The binder covers a mostly helical face of a DUF507 family protein from Nitrospirota. Nonpolar and charged side chains share this surface, and neighboring loops extend it.

Target sequence: MRIPRSWVLPMARRIVEDLLRKRYISSKVDKEELVSITHDILLDELMVEDRLNEEVREILKQFEEEIENRRLDYKRLFDLTKQKLVRERNLIL

Starting binder, an 84-residue minibinder: SAKRKREAVKLFLLYRKLVVEQLAKRAGIPIGPGESFISESDRKELKRLKKVADGFTDEDFQYKLDKGSKYDDKTTDKDLEKIQ

Here is the predicted structure of the unmutated complex.
Amino acid sequence: MRIPRSWVLPMARRIVEDLLRKRYISSKVDKEELVSITHDILLDELMVEDRLNEEVREILKQFEEEIENRRLDYKRLFDLTKQKLVRERNLIL
Amino acid sequence: SAKRKREAVKLFLLYRKLVVEQLAKRAGIPIGPGESFISESDRKELKRLKKVADGFTDEDFQYKLDKGSKYDDKTTDKDLEKIQ
Repeated sequence: MRIPRSWVLPMARRIVEDLLRKRYISSKVDKEELVSITHDILLDELMVEDRLNEEVREILKQFEEEIENRRLDYKRLFDLTKQKLVRERNLIL
Repeated sequence: SAKRKREAVKLFLLYRKLVVEQLAKRAGIPIGPGESFISESDRKELKRLKKVADGFTDEDFQYKLDKGSKYDDKTTDKDLEKIQ
């Protein structure tokens, strides 16, 4: 995650405060619940690459025996698999 | 630097836009048939800014958090007013 994790909650709080102050949103849930929801939204977007990398590792783990037996290049397979998923899912990394 | 502070503000505003879209979706508020607030231009800019974020300092991040509202894009704000 390129942005430090410790900055995500302050960013979420500032966003909520800005939206409420400008009246771009109106919410019946209290401010701290809205900040928590916003924090989860931001974290989810910021972790897209981290989650993609983990998914690619899990995919390749399923083929661990073939990779070893055929002496395949793990790094190349990882990069190709990742690029395929980025294209298929139109991800923003 | 002033350039990095401006880029940090742009990143803040793009994430604010993303948050509004996600909040509207969770609340069941329509933003238009098949529409997203996040244009292709916005997606490209977000991708670019995420790559340069490694160069941001704590000061750049703090400026973004404090000054985001000063540099709002009038077009972006007009789109957000449609949700209210």

All complexes here are modeled, and the binding outcomes drawn from them are predictions, not measurements. Each step changes the reference, the best design so far. Target residues are identified as such, and all others belong to the binder.

In terms of predicted binding, Q22V+D66Q leaves the binder on par with the reference. In the first helix, valine rests against target I41 just as Q22 does. Position 66, in the third helix, has no lasting target contact with either side chain. Neither change is kept.

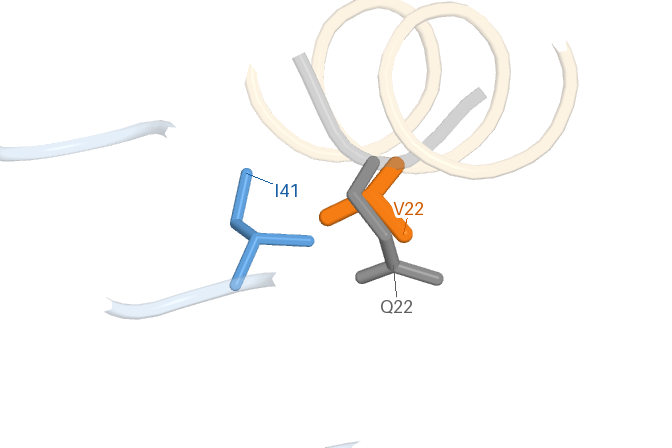
Q22V beside target I41, with the old side chain gray, the new one orange and target residues blue. Dashes in these pictures mark polar contacts in a single prediction; the description keeps to bonds found in a majority of the models.

For the binder carrying E35G+D54E, predicted association is favored over the reference. D54, in the second helix, only grazes target R2, whereas the longer glutamate lies against it and forms a salt bridge. Loop residue G35 brushes target Y24, and the binder shifts, bringing L23 onto target I25 and I37. The salt bridge is a plausible cause, though neither change is tested alone. This becomes the reference.

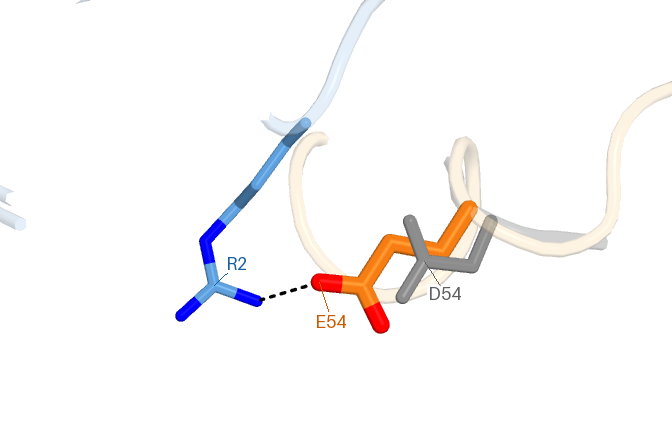
D54E beside target R2.

Y15M+L18K seems to hurt predicted binding badly and is dropped. In the reference, first-helix Y15 sits among target I3, M11, L42 and L46 and hydrogen-bonds to target E45, which L18 also touches. The variant cannot be placed reliably on the target. Methionine lacks tyrosine's ring and hydroxyl, a likely cost, but the lysine may also contribute.

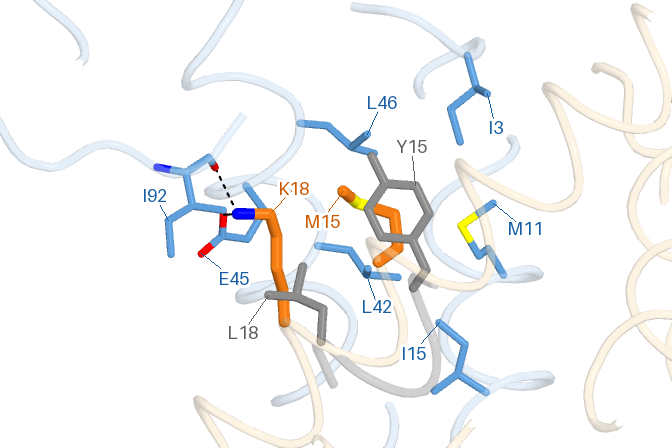
Y15M+L18K with target I3, M11, I15, L42, E45, L46 and I92.

A53L+D58N is predicted to make the binder inferior to the reference. Third-helix D58 leans on and hydrogen-bonds to target W7, while asparagine bonds to the backbone of target S6 instead. Position 53 stays at the margin, near target I3. The binder shifts and Y15 loses target I3, so the cost may extend beyond the changed sites. The reference stands.

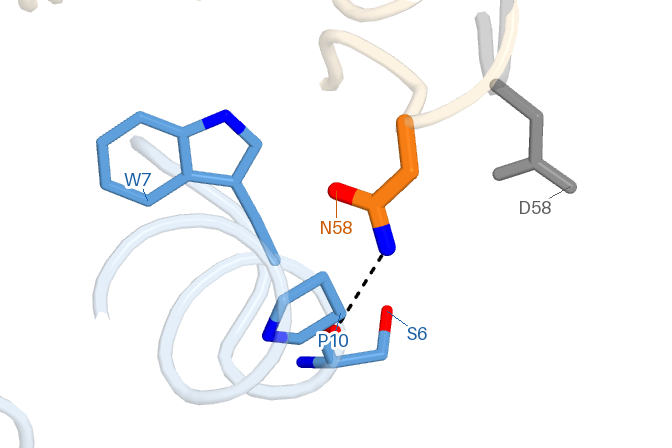
D58N with target S6, W7 and P10, the old binder overlaid on the new pose.

With R16F, modeled association is strongly disfavored relative to the reference. R16, in the first helix, forms a salt bridge with target D18 and lies along target L19 and K22. Phenylalanine touches target I15, D18 and L19 but cannot pair with the acid. That pairing apparently outweighs any repulsion between arginine and target K22, and R16 stays.

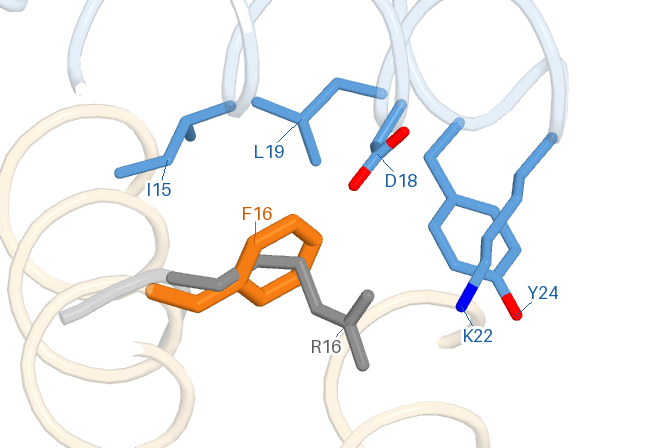
R16F with target I15, D18, L19, K22 and Y24.

F61W seems to hurt predicted binding severely. Either ring at this third-helix position meets target I3, P4 and W7, but with tryptophan the binder moves, and L23 trades target I25 and I37 for target L34. The larger ring probably fits only by displacing the rest of the interface. F61 stays.

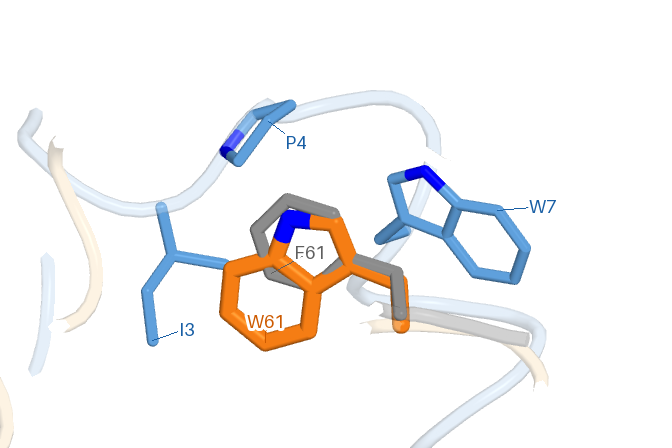
F61W with target I3, P4 and W7.

In predicted binding, V19K+I31M makes the binder far inferior to the reference. First-helix V19 nestles among target I15, T38 and L42, while loop residue I31 only skims target Y24 and I25. No dependable complex emerges for the variant. A charge in valine's largely nonpolar site is the likelier problem, though the step does not isolate it. Both changes are dropped.

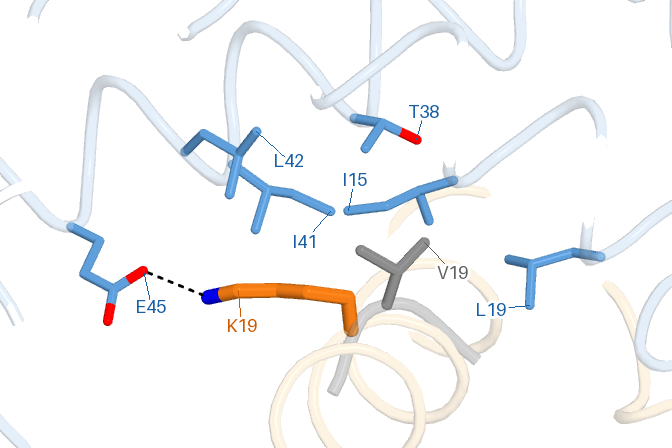
V19K with target I15, L19, T38, I41, L42 and E45.

For the binder carrying R16F+D58H, computed association is heavily disfavored, and the reference stands. The changes remove the arginine that pairs with target D18 and the aspartate that bonds to target W7. The variant's placement is too uncertain to show new contacts. R16F is already very costly alone, so the effect of histidine remains unknown.

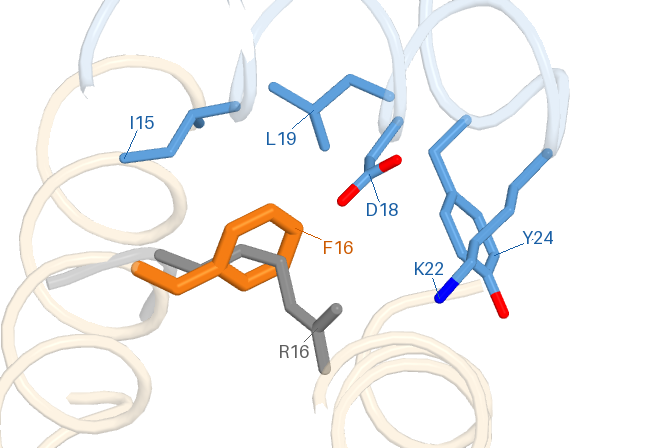
R16F, from R16F+D58H, with target I15, D18, L19, K22 and Y24.

K64M seems to help predicted binding and is carried forward. Both side chains at this third-helix position lie against target M11. Methionine offers similar reach without lysine's charge, which presumably suits this nonpolar neighbor better.

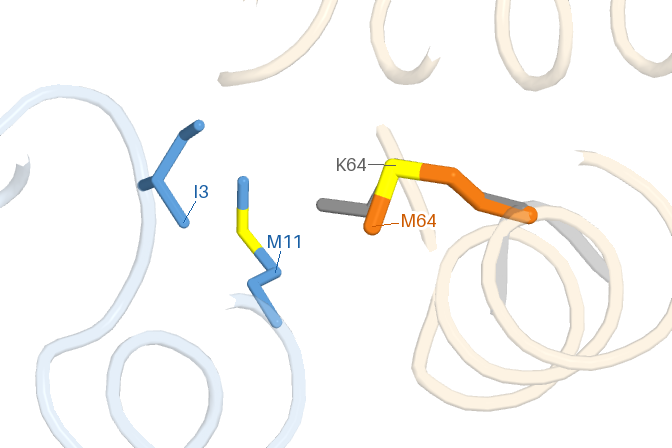
K64M with target I3 and M11.

K51R+D73I is expected to leave the binder on par with the reference. In the second helix, R51 keeps lysine's contact with target R2, with the like charges close together. Loop position 73 still touches target Y24 and hydrogen-bonds to it through the binder's backbone, which may explain why isoleucine is tolerated. Neither change is kept.

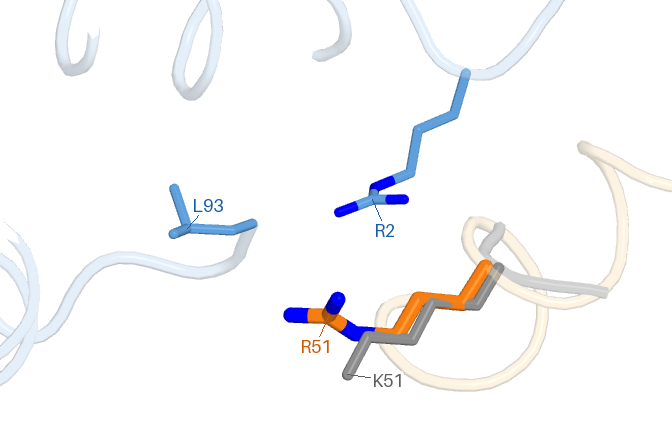
K51R with target R2 and L93.

With R26H+G34N, modeled association is level with the reference, which stands. Histidine gives up the salt bridge from first-helix R26 to target D44. In the following loop, N34 settles against target Y24 and P30 against target S26. The loss and gains may cancel, or each may matter little.

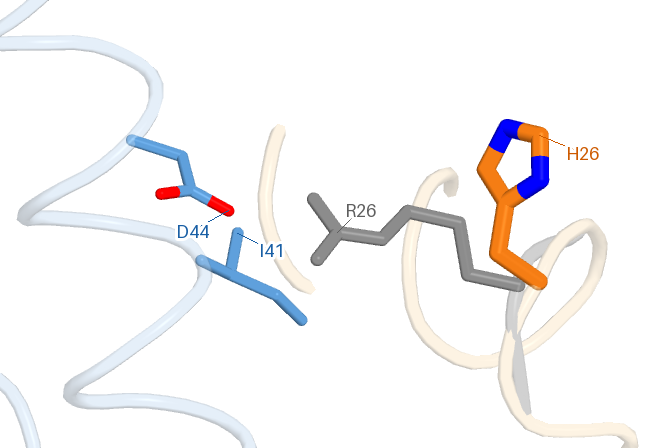
R26H with target I41 and D44.

I31V looks binding-neutral in the prediction and is not kept. I31 has only glancing contact with target Y24 and I25, and the shorter valine still brushes the former, so there is probably little to lose.

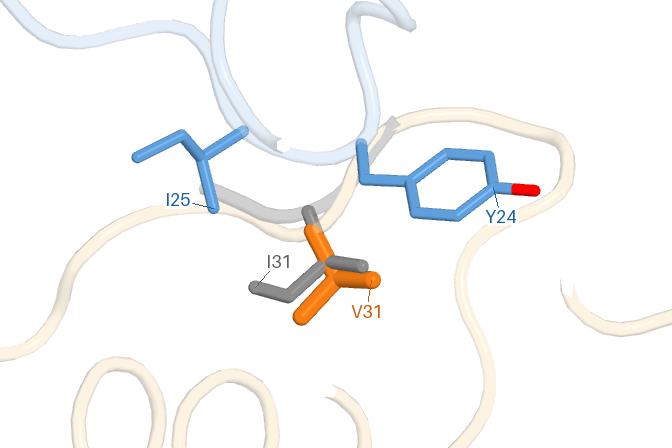
I31V with target Y24 and I25.

In terms of computed binding, Y71R leaves the binder even with the reference. Either side chain at this loop position scarcely reaches target K22, consistent with a peripheral role. Y71 stays.

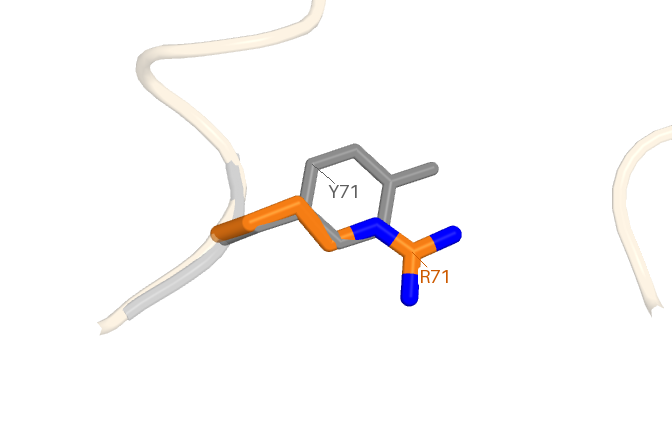
Y71R, with no target residue near enough to be drawn.

For the binder carrying K47S+D73N, predicted association is favored over the reference, and both changes are carried forward. Second-helix S47 grazes target I92 and L93, where lysine grazes only the latter. N73 retains aspartate's contact and backbone hydrogen bond with target Y24, and P30 gains contact with target S26. These small differences do not clearly explain the gain or assign it to either change.

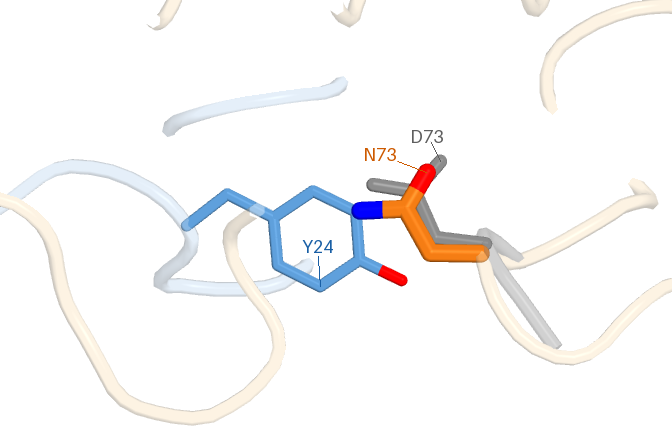
D73N beside target Y24.

F12Q+I31L seems neutral for predicted binding and is not kept. First-helix F12 lies across target R14, I15 and D18, which glutamine hardly reaches, while position 31 remains marginal. S69 now hydrogen-bonds to target D18, possibly offsetting the loss of the ring.

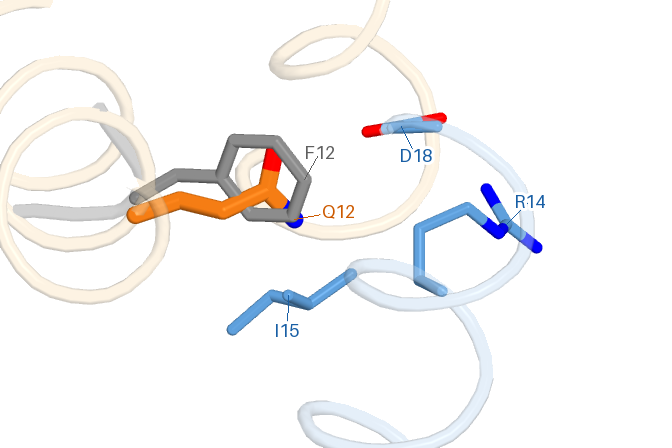
F12Q with target R14, I15 and D18.

G32W+A53E is predicted to make the binder inferior to the reference and is dropped. W32 keeps the loop's backbone hydrogen bond with target Y24 and adds contact with target R23, I25 and S26. E53 loses alanine's faint touch on target R2 and I3. The contacts do not explain the decline, though replacing a flexible glycine or crowding position 53 could contribute.

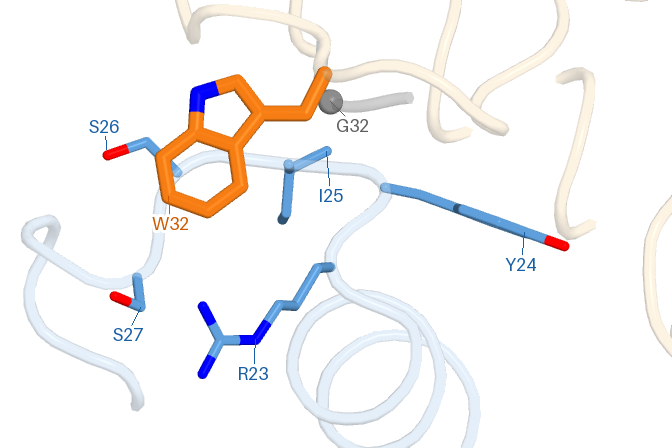
G32W with target R23, Y24, I25, S26 and S27.

The best design overall carries E35G+K47S+D54E+K64M+D73N. It is predicted to bind far better than the start, and its interface is modeled with confidence.

Final sequence: SAKRKREAVKLFLLYRKLVVEQLAKRAGIPIGPGGSFISESDRKELSRLKKVAEGFTDEDFQYMLDKGSKYDNKTTDKDLEKIQ

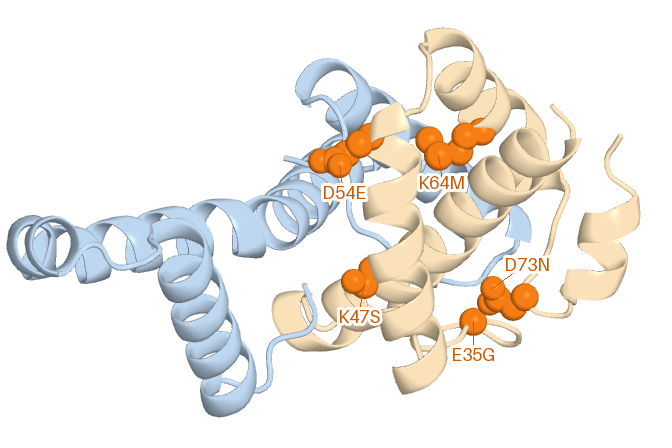
The final complex, with the target pale blue, the binder pale orange and side chains that differ from the start as orange spheres.

The predictions favor a first helix that matches the target's chemistry closely: tyrosine at 15 to cover nonpolar residues and bond to target E45, arginine at 16 to pair with target D18, and a compact nonpolar residue at 19. In the third helix, they favor phenylalanine at 61 beside target W7 and methionine over lysine at 64 against target M11. Support for Y15 and V19 comes only from paired changes, as does support for glutamate at 54 reaching target R2, aspartate at 58 bonding to target W7, and G35, S47 and N73.

Positions 12, 22, 26, 31 and 71 appear more forgiving. The predictions argue against losing the charge at 16 or enlarging the ring at 61 and, less certainly, against a charge at 19 or larger side chains at 32 and 53.